Biochemist: The target is an Attractin/MKLN-like beta-propeller domain-containing protein: MPYNSAHHCVVEVENFLFVLGGEDQWNPNGKHSTNFVSRYDPRFNSWIQLPPMQERRASFYACRLEKHLYVIGGRNETGYLSSVECYNLETNEWRYVSSLPQPLAAHAGAVHNGKIYISGKSFLHFLLQRGVHNGEYVPWLYCYDPVMDVWARKQDMNTKRAIHTLAVMNDRLYAIGGNHLKGFSHLDVMLVECYDPKGDQWNILQTPILEGRSGPGCAVLDDSIYLVGGYSWSMGAYKSSTICYCPEKGTWTELEGDVAEPLAGPACATVILPACVPYNK

The starting minibinder is: MSENTKLMEKRGLQLEFLVLARHKKTGKIKPFSTNNYKLMESLGEIEDSDYRKATIVHFFVIDGN

A model of the two together, with the target as the first chain:
Amino acid sequence: MPYNSAHHCVVEVENFLFVLGGEDQWNPNGKHSTNFVSRYDPRFNSWIQLPPMQERRASFYACRLEKHLYVIGGRNETGYLSSVECYNLETNEWRYVSSLPQPLAAHAGAVHNGKIYISGKSFLHFLLQRGVHNGEYVPWLYCYDPVMDVWARKQDMNTKRAIHTLAVMNDRLYAIGGNHLKGFSHLDVMLVECYDPKGDQWNILQTPILEGRSGPGCAVLDDSIYLVGGYSWSMGAYKSSTICYCPEKGTWTELEGDVAEPLAGPACATVILPACVPYNK
Amino acid sequence: MSENTKLMEKRGLQLEFLVLARHKKTGKIKPFSTNNYKLMESLGEIEDSDYRKATIVHFFVIDGN
């Protein structure tokens, strides 16, 4: 794996962190996908255990949409998943919703305007008499409408990629970084593409990233996209630096200061803390 | 410490916080990481401990030991 993670997901809800699925490395019999769901309260450094997902999942996408969590695709020991489950935050119950049109793992996702977008990697299993191969990376974009409970295929990205970032900023989706597979080699994707949902159209930005970043942390703050860490296949290295996209200038800049450890594959969620006088009130 | 918290630690889940902190007066964003769950104390490690608004990118590292 190009990054050090258990391939779980983290979703923020009202400053709680929900940790879902992944691979349980504590198991002495080896890695196993889990269906565990836990909620972390950073105010008290405390956890509670929640109802588990119906399927074990790793390398999937999870998100919040209003009062629901969605878990989408992934893989477990039985293979790649097309199933999608929805957790009701008020009733604490899981249910299946419409499946992806194709099984996906190591895909990226984003929530925009009440809909869920999923892009990248698929698994194509060649059941030919002489060989079985891993799937190809795909340029697909799927959109889920939770009101109608349907998936729709949108315009393909210009590039095949996986383990990339799909960020939402200014009513646009940005596909950034990741890698694609050429033969048996992983190649960094330097291109940045911007999707306009109203026109169903991707455009390649003029300014690519300068080094590969697969599996970075991502945050969007005040009309800027921040990527932290990630793995560069061309450098053979985990990154500790942070880069920022400024849409007004159309440029990427590197911030001063590194995180303490190079990292890739973090499960990330953004929590916005209030003003820093929490303990007097 | 709750039983659930002890269970999570036994599973090898460890918290490491990746913080993008905004300086109150200049607006500059500074990245750093910490395993200190009292994040306000960790924000004091940044030269601009004046508070306003901080964005936290959380990540979990599974301890392989």

All structures and binding effects here are predicted from modelled interfaces, not measured.

Where does M8A+H58R fall: stronger binder, weaker binder or no change?

Structural biologist: No real change is predicted, so the starting design remains the current lead. Binder Met8, in the first helix, rests on target Trp47, a contact alanine loses. In the third strand, binder His58 lies against target Leu17 and Val271, whereas arginine only grazes target Ala267 to Ala269. The binder also shifts, which may offset the losses.

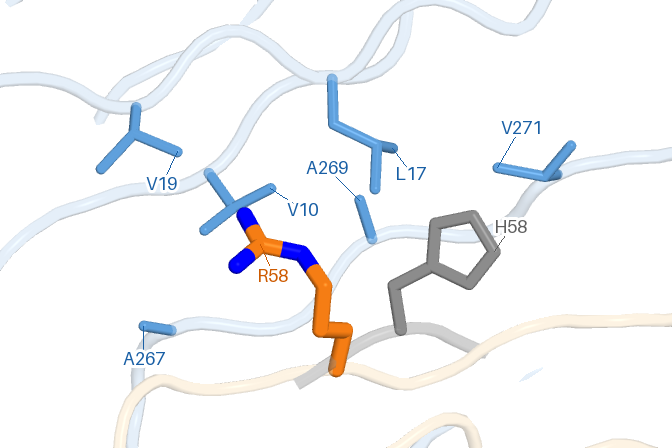
H58R, with the old side chain gray, the new one orange, and target residues including Leu17, Ala269 and Val271 blue. Here and below, any dashes link polar atoms that lie close in one sampled model; a bond that most other predictions lack is treated as absent in the text.

Biochemist: Is L7I+L18A likely to hurt the interaction?

Structural biologist: No, predicted binding stays about the same, and so we keep the current lead. Binder position 7 brushes target Gln49 either way. Binder Leu18, in the first strand, meets target Val228 and Val259, while alanine hardly reaches the latter. The binder repositions, apparently managing without that bulk.

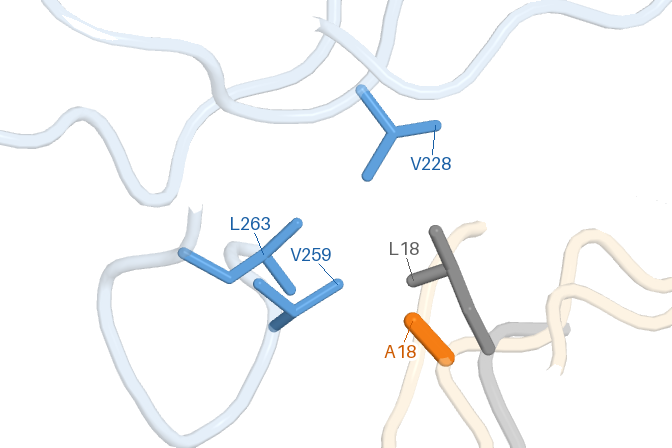
L18A beside target Val228, Val259 and Leu263.

Biochemist: How does F17L+F59I alter the interaction?

Structural biologist: The predicted interaction is diminished, and the variant is dropped. In the current lead, binder Phe17 sits against target Tyr40, and binder Phe59 against target Leu263. Smaller side chains might cover these surfaces less well, but the variant cannot be placed reliably enough to tell.

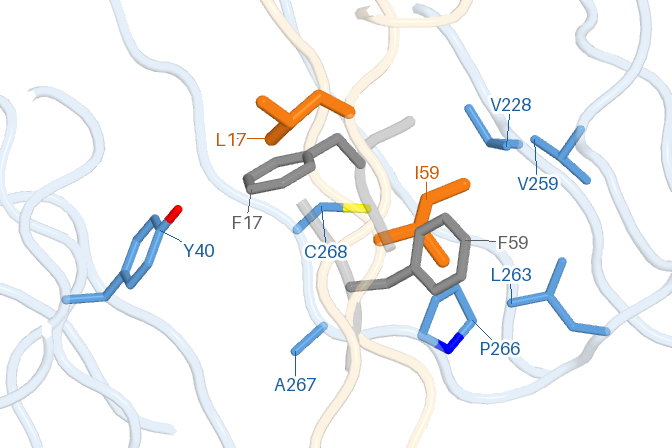
F17L+F59I with target residues including Tyr40, Val228 and Leu263.

Biochemist: Is I29M+K53R stronger, weaker or unchanged?

Structural biologist: Essentially unchanged in the model, so it is not kept. At binder position 29, in the second strand, methionine covers target Tyr226 and Leu255 as isoleucine does, a swap between hydrophobic side chains. Binder Lys53 has no consistent partner, and arginine merely skims the target around Leu273.

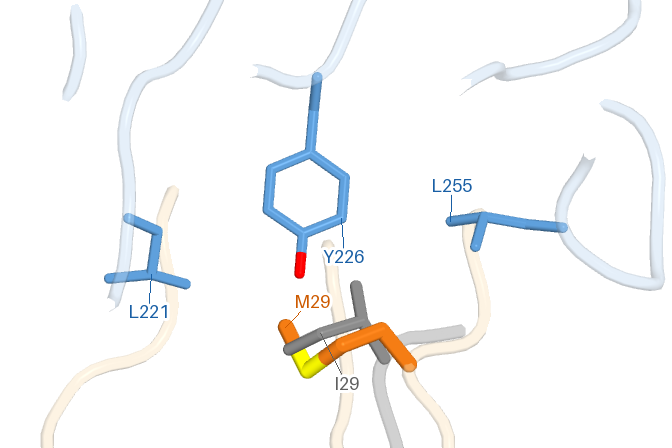
I29M near target Leu221, Tyr226 and Leu255.

Biochemist: Would N4Y+H58V hurt binding?

Structural biologist: No, it is predicted to help greatly, and it becomes the current lead. Binder Asn4, in the first helix, touches target Trp47 and Ile48. Tyrosine keeps both, extends to target Gln49 and hydrogen-bonds to target Ser38, suiting a patch that is both greasy and polar. Binder Val58 retains target Leu17 and trades histidine's contact with target Val271 for a backbone hydrogen bond to target Ala269. Valine's preference for strands may encourage that pairing, though neither mutation can be credited alone.

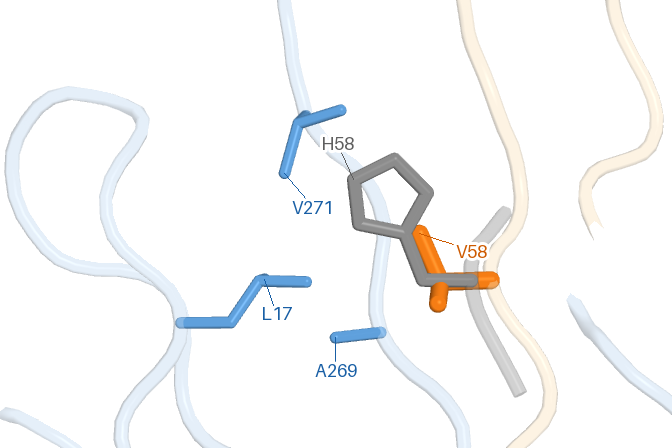
H58V beside target Leu17, Ala269 and Val271.

Biochemist: What does I29E+F60L do to the interaction?

Structural biologist: It sharply diminishes predicted binding, so the current lead stands. Binder Ile29 lies on target Leu221 and Tyr226; glutamate hydrogen-bonds to that tyrosine but gives up the hydrophobic packing. Binder Phe60 nestles among target Val10, Val19 and Trp47, its backbone bonded to target Ala267. Leucine loses all of this and just brushes target Asn4. Either loss could be responsible.

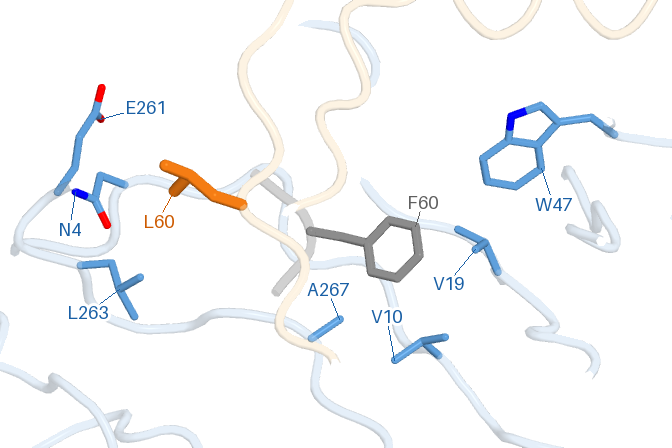
F60L with target residues including Asn4, Val10, Val19, Trp47 and Ala267.

Biochemist: How would you class G44Q+F60V: stronger, weaker or no change?

Structural biologist: Stronger, by prediction, and it takes over as the current lead. Binder position 44, in the second helix, makes no lasting target contact either way. Binder Val60 keeps target Val10, Val19 and the backbone bond to Ala267, and now leans on that alanine too. It leaves target Trp47, which binder Leu15 picks up. An aromatic ring therefore seems unnecessary here, although the glutamine could contribute indirectly.

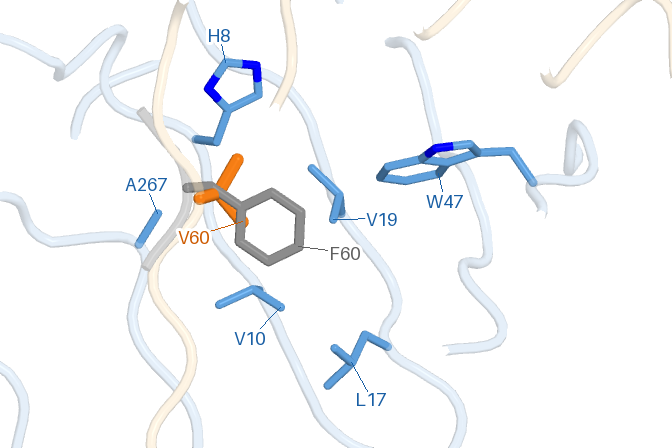
F60V among target residues including Val10, Val19, Trp47 and Ala267.

Biochemist: Should I expect F17E+L18M to hurt?

Structural biologist: Yes, predicted binding falls steeply, and the variant is discarded. Binder Met18 preserves leucine's contacts with target Val228 and Val259. Binder Phe17, however, now rests on target Leu17, and glutamate abandons it, scarcely reaching target Tyr40. Replacing a ring with a charge beside hydrophobic surface is the likelier cause.

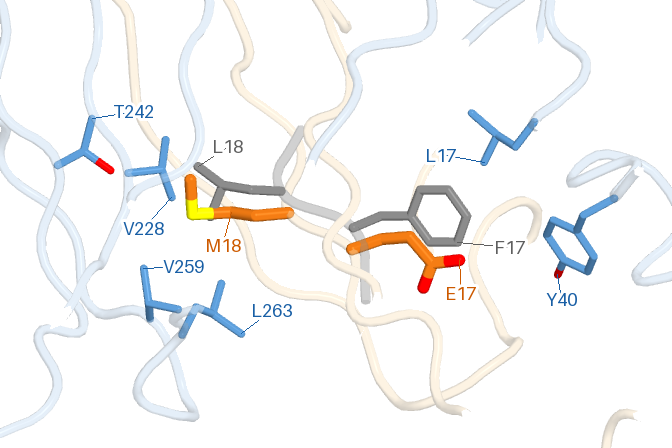
F17E+L18M with target residues including Leu17, Tyr40, Val228 and Val259.

Biochemist: How is the interaction affected by E16M+I29F?

Structural biologist: It is practically unaltered in the model, so neither mutation is retained. Methionine removes binder Glu16's charge from near target Glu261 and touches target Leu263. Binder Phe29 keeps isoleucine's partners and adds target Asp222. Some packing along the binder's third strand disappears, perhaps cancelling those gains.

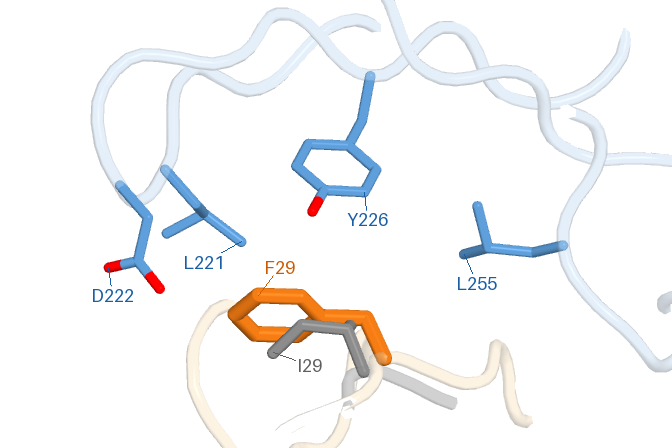
I29F near target Leu221, Asp222, Tyr226 and Leu255.

Biochemist: Does M8F+V58Y count as stronger, weaker or unchanged?

Structural biologist: It is predicted to be weaker, so the current lead holds. Binder Phe8 sits on target Trp47 as methionine does. Binder Tyr58 keeps target Leu17 and reaches target Val271 and Leu273, but the backbone bonds to target Ala269 and Ala267 vanish. The larger ring may pry the paired strands apart.

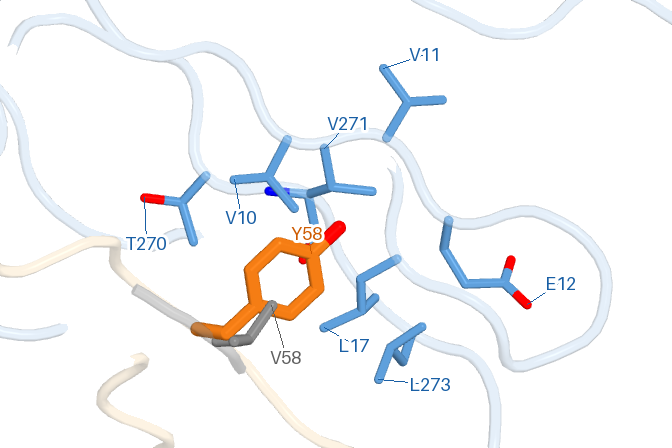
V58Y with target residues including Leu17, Val271 and Leu273.

Biochemist: Is R11Q+I29M likely to harm binding?

Structural biologist: No, binding is expected to stay much the same, and the variant is set aside. Binder Arg11 lies against target Phe36, while glutamine finds target Trp26. Binder Met29 holds target Tyr226 and exchanges target Leu221 for Leu255. Both look like even trades.

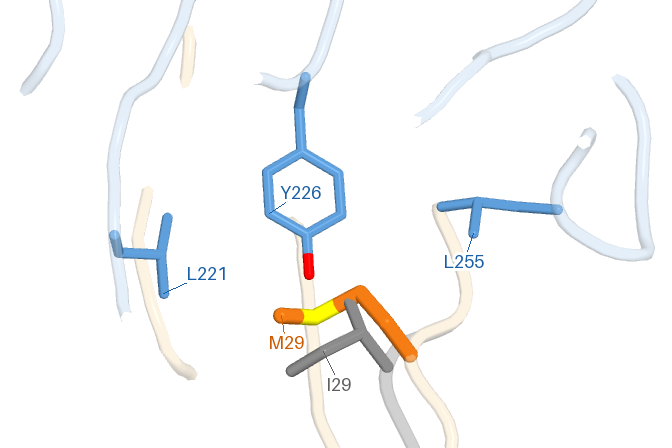
I29M beside target Leu221, Tyr226 and Leu255.

Biochemist: Tell me how Y4L+V58P alters the interaction.

Structural biologist: The modelled interaction is diminished, so both mutations are dropped. Binder Leu4 maintains none of tyrosine's contacts. Binder Pro58 still touches target Leu17, but proline has no amide hydrogen to donate, and the backbone bond to target Ala269 is gone. Binder Val60 also loses its backbone bond and much of its packing. Both mutations plausibly contribute.

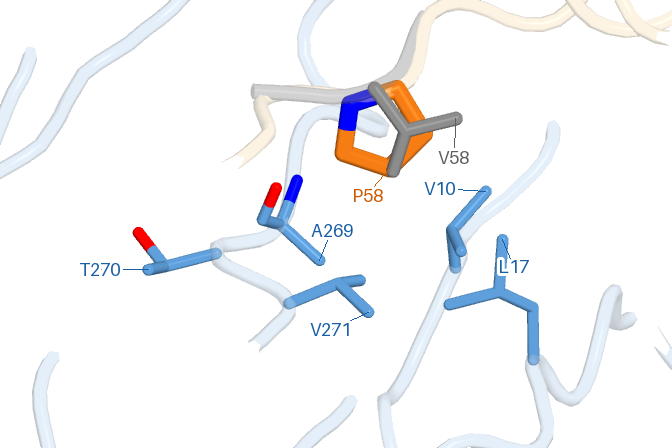
V58P near target residues including Leu17, Ala269 and Val271.

Biochemist: Which is L18P+I62L: stronger, weaker or no change?

Structural biologist: No appreciable change is predicted, leaving the current lead in place. Proline often disrupts strands, yet binder Pro18 retains target Val228 and Val259 and adds Leu263, which may explain the tolerance. Binder Ile62 touches target Ala6 and His8; leucine keeps only the alanine. Meanwhile, binder Arg11 leaves target Phe36 for a salt bridge with target Asp24.

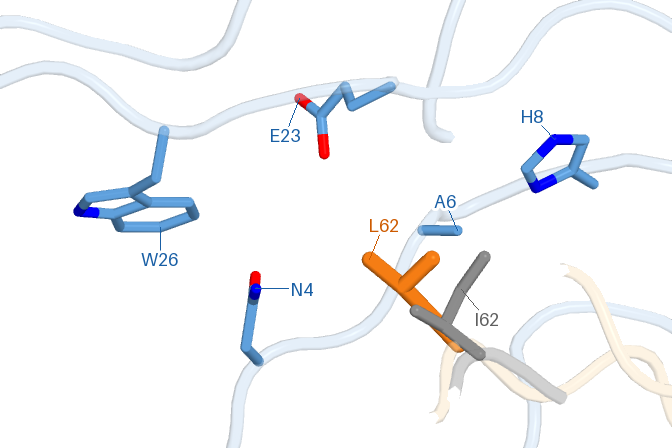
I62L with target residues including Ala6 and His8.

Biochemist: Would L20V+K30I hurt the interaction?

Structural biologist: Yes, the predicted loss is large, and the variant is not kept. Binder position 30 only skims target Glu256 with either residue. Binder Leu20, in the first strand, presses on target Tyr226, whereas the shorter valine just grazes target Leu221. Binder Ile29 and Ala54 lose their hold on that patch too, suggesting the leucine supports a hydrophobic cluster.

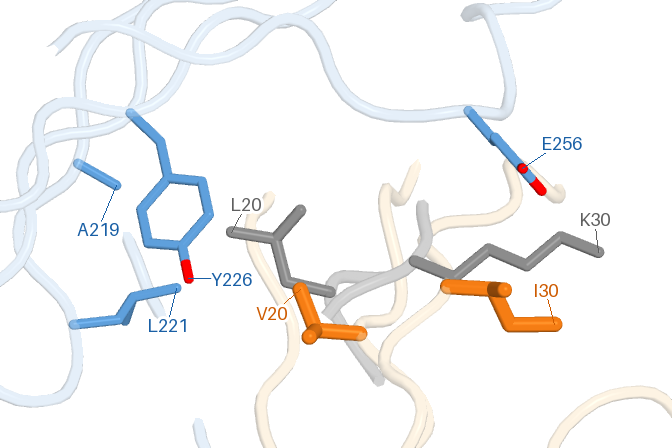
L20V+K30I near target Ala219, Leu221, Tyr226 and Glu256.

Biochemist: Which design comes out best overall?

Structural biologist: The one carrying N4Y+G44Q+H58V+F60V, predicted to bind far better than the start, with a confidently modelled interface: MSEYTKLMEKRGLQLEFLVLARHKKTGKIKPFSTNNYKLMESLQEIEDSDYRKATIVVFVVIDGN

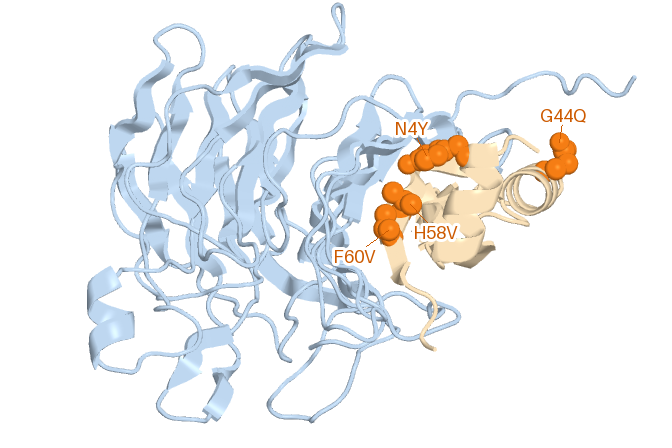
The whole final complex, with the target pale blue, the binder pale orange and side chains that differ from the start as orange spheres.

Biochemist: So what does this target want from a binder?

Structural biologist: The predictions favor backbone pairing flanked by hydrophobic packing, though paired mutations make individual roles inferences. Binder Ile56, Val58 and Val60 bond to target Val271, Ala269 and Ala267, and compact, beta-branched side chains seem to suit that strand. Binder position 4 appears to prefer a hydrogen-bonding aromatic near target Ser38 and Trp47. The models also favor keeping binder Phe17 and Phe59, along with binder Leu20 and a hydrophobic residue at 29 against target Tyr226.

Binder positions 8 and 18 look tolerant. The predictions argue against glutamate at binder positions 17 or 29, a shorter side chain at 20, tyrosine or proline at 58, and possibly leucine at 60. Extra side-chain contact seems a poor trade when it costs the backbone pairing.